# Designing a minibinder for a bacterial PIN domain protein

The target is a predicted nucleic acid-binding protein from bacteria that contains a PIN domain.

Target sequence: MKILFDTNILVDALTEREPFAANASLLLAHVEKHHIQGYLAATTITTLSYLLSKYGSKPLAWQQLDIILQLFEISEINKFIIQQAHSLQAIDFEDAVLYCAAAHSGCHAIVTRNIKDFKTSPIPVYTPDELLVILAIK

Starting binder: MSAFEKYVEFREEALGEPPNIPEEEREEVEREVEEIVEEYERAKREGASKEERDELLARIQKIFAEVHRRHPVGGLVALNKLIRALR

Folding the sequences together gives this model.
């Protein structure tokens, strides 16, 4: 099952931000154990570089990114994907780029805390709690 | 408890399993990590800057990133917990 992760899921786990960190860490464990195939949008990688540097430091963030890049597939973002996202006139353009990229990469779903921002997603969107329930059934 | 042993403990907590690393390689990795930890603790005692200390912690992360590249068995959460515990 191919799942695109919203940026905040990784930040929640790696900065141990409560009350979200526990579920985020459990989802990362499912990626690490290959229960799901984790995807990140290309723009998420640059955002993570910035946020991890800010919450820690540049040297620490650089090595965290190395491991993240080993664990996750990257959903590419090209001109076609940007134009698709733009045509949707979604409330949040950045999120529209994410779910257009996810769909283009063949992801089965997106995991995010902010389901409202993904209302026009062409693929299912789950909260961390919902995805963990789905993975527990399987 | 050594830093490597803390990493193993965090890994069992997060993934339910120990690191899948060949024993010979584990001994070398543990030795390298503990040398940097000694350097890090000395730097802290001598008042090194946050930037100087973080460079040493990043060297520990690099060792584990290279281990993961050879043995892609995960450990991102466990390593993050180790680094945060050392700081």
């Amino acid at each position: 099952m191919k799942i695109l992760f919203d940026t905040n899921i990784l930040v929640d786990a790696l900065t141990e931000r409560e009350p979200f960190a526990a579920n985020a860490s459990l989802l990362l464990a499912h990626v690490e154990k290959h229960h799901i195939q984790g995807y990140l949008a290309a723009t998420t990688i640059t955002t993570l570089s910035y946020l991890l540097s800010k919450y820690g430091s540049k040297p620490l963030a650089w090595q965290q990114l190395d491991i993240i890049l080993q664990l996750f597939e990257i959903s590419e973002i090209n001109k076609f994907i940007i134009q698709q996202a733009h045509s949707l006139q979604a409330i949040d353009f950045e999120d529209a780029v994410l779910y257009c990229a996810a769909a283009h990469s063949g992801c089965h779903a997106i995991v995010t805390r902010n389901i409202k921002d993904f209302k026009t997603s062409p693929i299912p969107v789950y909260t961390p709690d919902e995805l963990l329930v789905i993975l527990a059934i399987k | 408890m050594s830093a490597f042993e803390k990493y193993v403990e965090f890994r069992e907590e997060a993934l339910g399993e120990p690191p899948n690393i060949p024993e010979e390689e584990r001994e070398e990795v543990e030795r390298e990590v503990e040398e940097i930890v000694e350097e890090y603790e000395r730097a802290k005692r001598e008042g090194a800057s946050k930037e100087e200390r973080d460079e040493l912690l990043a060297r520990i992360q690099k060792i584990f990133a290279e281990v993961h590249r050879r043995h892609p068995v995960g450990g991102l959460v466990a390593l993050n917990k180790l680094i945060r515990a050392l700081r």

Every structure and binding effect here is computed and, however believable, has not been measured.

## Lysine in place of Leu15, glutamate in place of Asp54, valine in place of Ala58

What happens when these binder mutations come together? Leu15 rests against target Ala29, Glu32 and Lys33, Asp54 touches target Ser57 and Leu60, and Ala58 meets target Pro59.

The variant is predicted to bind worse, so the starting design remains the baseline. No reliable bound arrangement emerges, and no single mutation can be blamed.

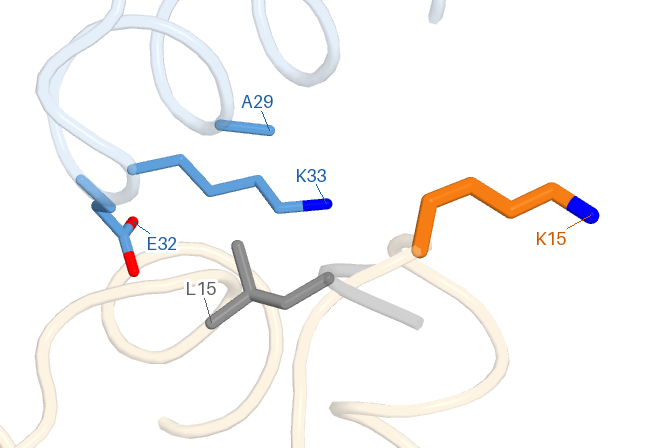
Lysine in place of Leu15, overlaid on the earlier pose near Ala29, Glu32 and Lys33, with the old side chain gray, the new orange and target residues blue. Here and below, any dashes link polar atoms that lie close in one sampled model; the text follows the consensus of the predictions, so the two can differ.

## Lysine in place of Arg84

Can lysine stand in for this helix 4 arginine, which forms a salt bridge with target Glu16?

The prediction hardly moves, and the baseline stays. Lysine still touches Glu16 but trades the bridge for a hydrogen bond to the target's Thr15 backbone, perhaps an even exchange.

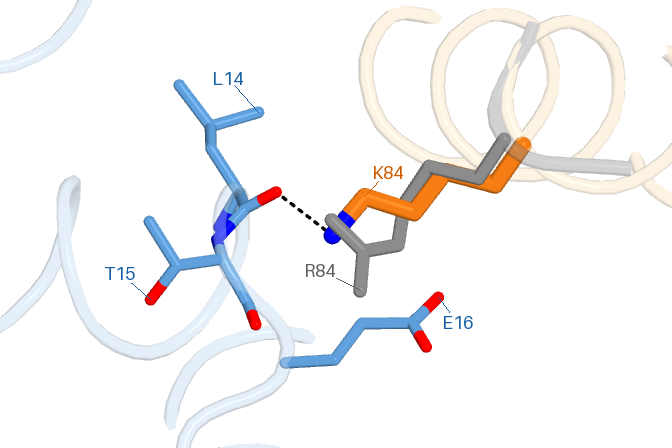
Lysine in place of Arg84, beside target Leu14, Thr15 and Glu16.

## Glutamate in place of Asp54

What does this helix 3 mutation do alone? Asp54 hydrogen-bonds to target Ser57 and touches Leu60.

It comes out level in the prediction and is not kept. Glutamate preserves the Ser57 bond, which may be what matters here, though the Leu60 contact and hydrogen bonds elsewhere disappear.

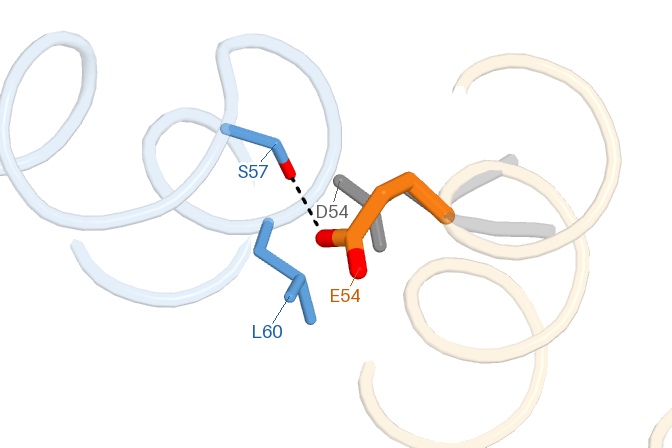
Glutamate in place of Asp54, near target Ser57 and Leu60.

## Isoleucine in place of Ala65

How does a larger side chain fare here in helix 3? Ala65 touches target Ile67 and makes a backbone hydrogen bond to Gln70.

The mutation is expected to help and enters the baseline. Isoleucine lies against target Gln63 and Ile67, probably burying more hydrophobic surface. Binder Ala58 and Gln61 gain hydrogen bonds to Gln63, while the Gln70 bond and Asp54's bond to Ser57 are lost.

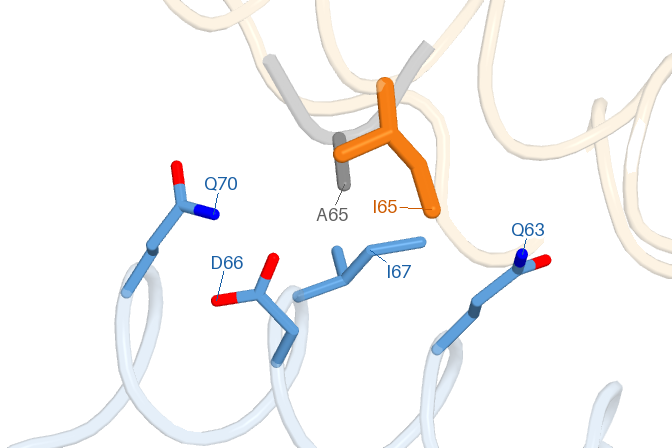
Isoleucine in place of Ala65, with target Gln63, Asp66, Ile67 and Gln70.

## Glutamate in place of Asp54, alongside Ile65

What does this mutation do now that Asp54 touches target Ser57 without a hydrogen bond?

It comes out ahead in the prediction and is carried forward. The longer glutamate restores the bond. That could explain the earlier neutral round, when aspartate already made it.

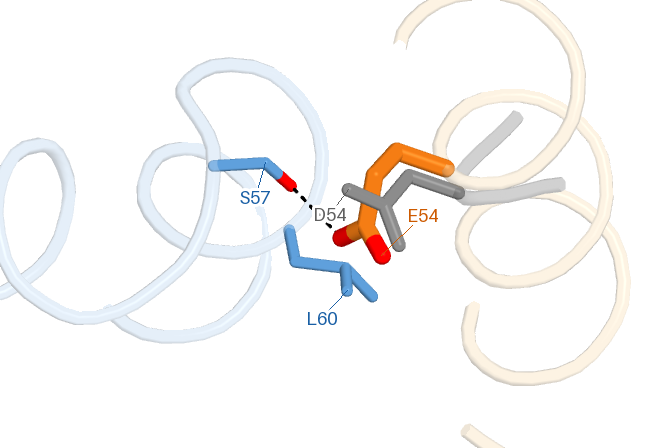
Glutamate in place of Asp54, beside target Ser57 and Leu60.

## Glutamate in place of Gly75

What if this binder loop glycine, which only grazes target Glu32, gains a side chain?

The variant is predicted to bind far worse and is dropped. Glu75 makes a backbone hydrogen bond to Glu32, but binder Val73 loses Glu32 and Val77 loses target Ser25. Added charge or lost flexibility may be costly in the loop as it stands.

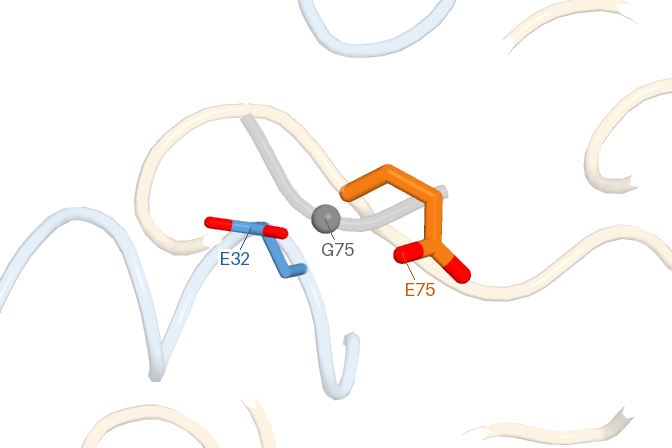
Glutamate in place of Gly75, near target Glu32.

## Methionine in place of Gln61

How does a nonpolar residue suit this helix 3 position? Gln61 hydrogen-bonds to target Gln63 and the Leu60 backbone.

It is expected to hurt badly, leaving the baseline unchanged. Methionine touches target Gln63 and Gln64 but forms neither bond, and binder Ala58 also loses its bond to Gln63. Here, the new packing apparently cannot repay those losses.

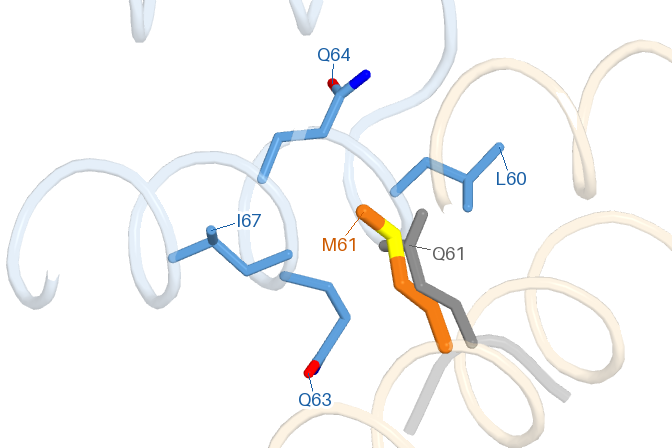
Methionine in place of Gln61, among target Leu60, Gln63, Gln64 and Ile67.

## Leucine in place of Val67

Does binder Val67, in helix 3, matter when it has no lasting contact with the target?

Leucine comes out far behind in the prediction and is discarded. It stays clear of the target too, though binder Val73 loses Glu32. The contacts explain little, and disturbed packing within the binder is one possibility.

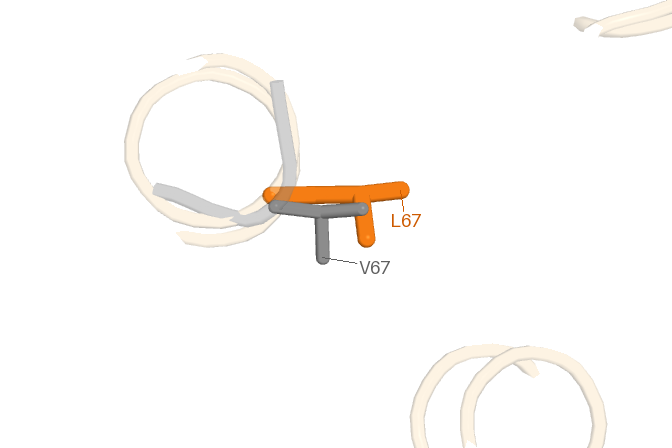
Leucine in place of Val67, with no target residue close enough to draw.

## Methionine in place of Gln61, leucine in place of Val67, glutamate in place of Gly75

How do these mutations behave together? In the baseline, Gln61 bonds to target Leu60 and Gln63, Val67 makes no steady contact, and Gly75 skims target Glu32.

Predicted binding is much worse, and the baseline stands. Met61 spreads across target Leu60, Gln63, Gln64 and Ile67, while Glu75 only brushes Glu32. Binder Leu57 and Ala58 lose Leu60, and Leu15 loses Glu32, possibly offsetting the gain.

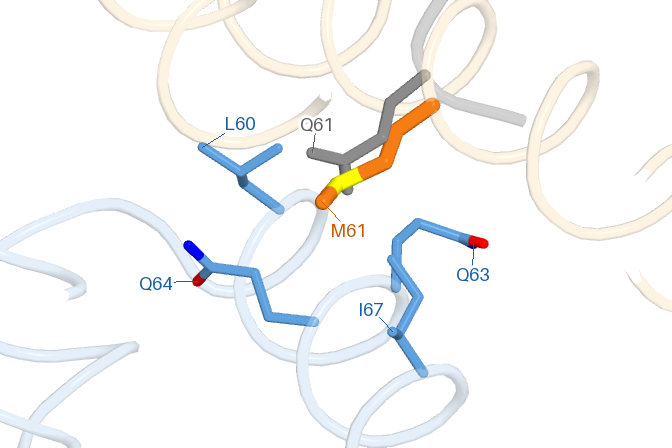
Methionine in place of Gln61 in the combined variant, with target Leu60, Gln63, Gln64 and Ile67.

## Methionine in place of Gln61, aspartate in place of Val73, glutamate in place of Gly75

What about this combination? Gln61 bonds to target Leu60 and Gln63, while in the loop Val73 leans on target Glu32 and Gly75 grazes it.

The variant is predicted to bind better and becomes the baseline. Met61 again covers Leu60, Gln63, Gln64 and Ile67. Asp73 has no steady target contact, while Glu75 makes a backbone hydrogen bond to Glu32 and reaches Ile67.

Met61 and Glu75 each come out far behind alone, so Asp73 may let the loop settle differently. It is never tried alone, however, and the credit belongs to the set.

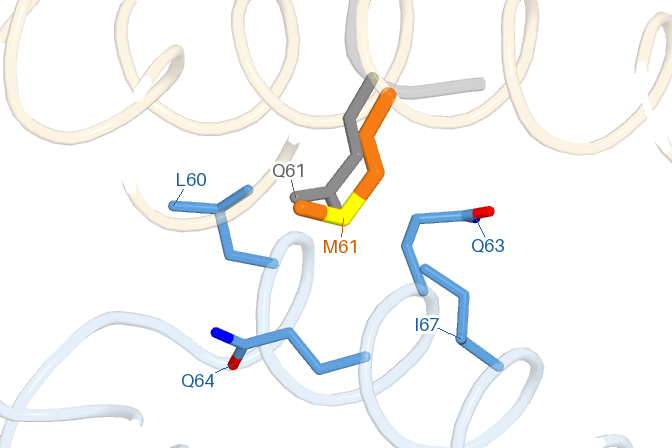
Methionine in place of Gln61 in this combination, beside target Leu60, Gln63, Gln64 and Ile67.

## Alanine in place of Leu76

What follows from shortening this helix 4 leucine, which nestles among target Leu14, Ile67, Ile68 and Leu71?

The mutation is expected to hurt and is not adopted. Alanine keeps the backbone hydrogen bond to target Glu32 and touches Leu28, but loses those hydrophobic partners, probably leaving the pocket underfilled.

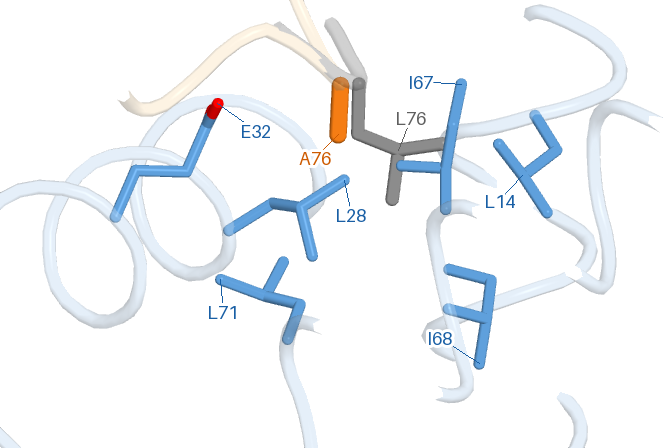
Alanine in place of Leu76, with target Leu14, Leu28, Glu32, Ile67, Ile68 and Leu71.

## Phenylalanine in place of Leu57

How does an aromatic ring fare in helix 3, where Leu57 just brushes target Leu60?

It comes out behind in the prediction, so leucine stays. The ring reaches Leu60, but binder Ile83 loses that contact and Glu54 loses its bond to Ser57. The bulk may displace useful neighbors.

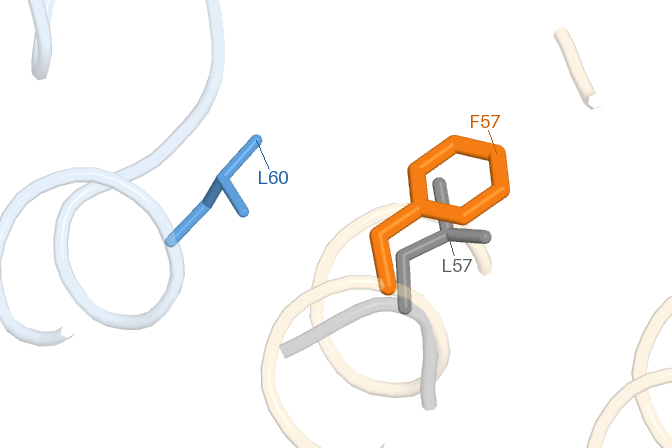
Phenylalanine in place of Leu57, next to target Leu60.

## Isoleucine in place of Glu55

Does charge matter where this helix 3 glutamate lies against target Pro59?

Predicted binding is about the same, and the baseline holds. Isoleucine touches Pro59 too, suggesting that either side chain's carbon atoms will do.

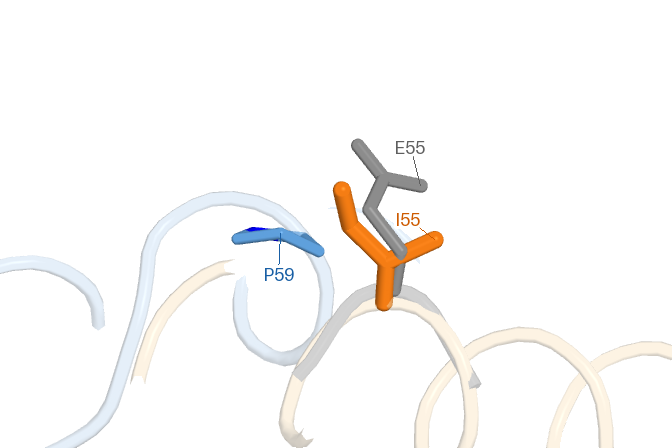
Isoleucine in place of Glu55, beside target Pro59.

## Leucine in place of Ile65

Can an isomer substitute for Ile65, which sits against target Gln63 and Ile67?

Leucine is expected to hurt greatly and is set aside. It keeps those partners, and helix 4 gains polar contacts, but binder Glu55 loses Pro59 and Lys62 loses Gln63. The different branching may unseat helix 3.

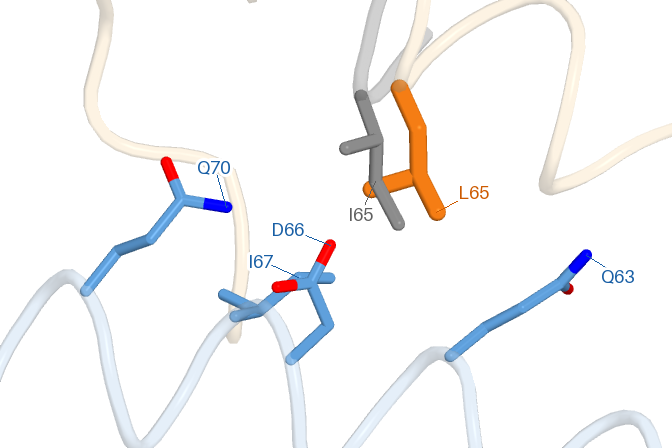
Leucine in place of Ile65, with target Gln63, Asp66, Ile67 and Gln70.

## Arginine in place of Lys62

What does arginine do in helix 3, where Lys62 touches target Gln63?

The prediction shows little difference, and lysine remains. Arginine adds a hydrogen bond to Gln63 and a salt bridge with target Asp66, but these may gain little over contact with water.

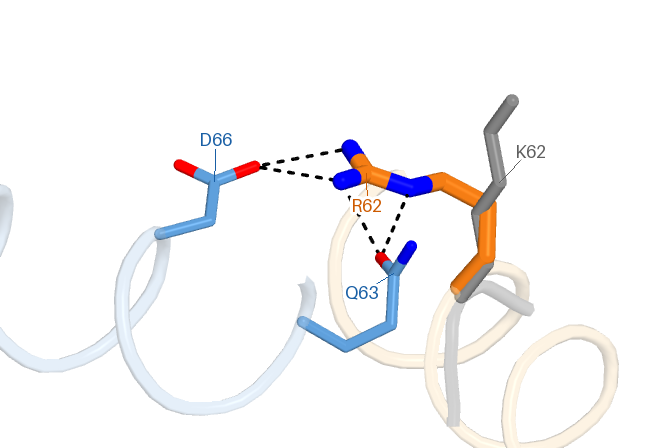
Arginine in place of Lys62, near target Gln63 and Asp66.

## Lysine in place of Arg84, on the current baseline

How does lysine fare now, with Arg84 still bridging to target Glu16?

It comes out even in the prediction and is not kept. Lysine holds the salt bridge this time, though binder Leu76 loses Leu71. Either positive residue seems adequate.

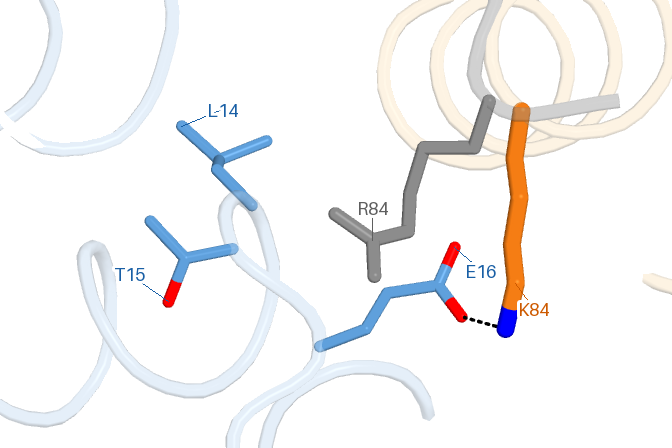
Lysine in place of Arg84, with target Leu14, Thr15 and Glu16.

## The best design

The best design carries Glu54, Met61, Ile65, Asp73 and Glu75. It is predicted to bind far better than the start, with a confidently modelled interface.

Final binder: MSAFEKYVEFREEALGEPPNIPEEEREEVEREVEEIVEEYERAKREGASKEEREELLARIMKIFIEVHRRHPDGELVALNKLIRALR

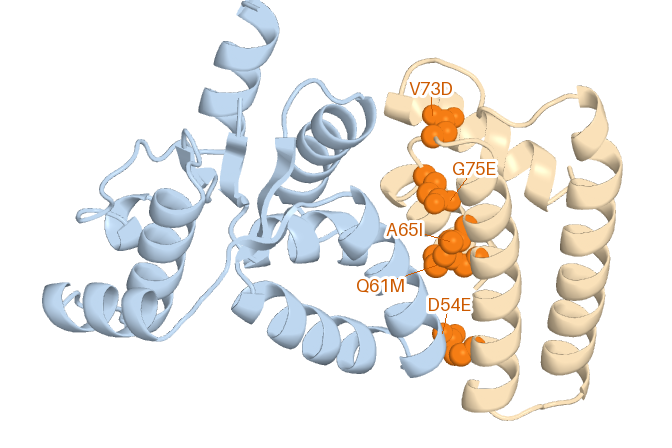
The final complex, with the target pale blue, the binder pale orange and side chains changed from the start as orange spheres.

## What does this target want from a binder?

The predictions favor well-fitted hydrophobic side chains around target Ile67: binder Leu76 in the pocket shared with Leu14, Ile68 and Leu71, and isoleucine specifically at 65. They favor Met61 and Glu75 only as a set with Asp73.

Among the polar contacts, they favor Glu54 reaching target Ser57 and accept arginine or lysine at 84, facing Glu16. Positions 55 and 62 tolerate the substitutions tried. Binder Leu15 against Ala29, Glu32 and Lys33, Arg69 against Asp66, and Asn80 against Leu14 persist in the model, though none is tested alone.

The predictions argue against alanine at 76, phenylalanine at 57, leucine at 65 or 67, and adding Met61 or Glu75 singly.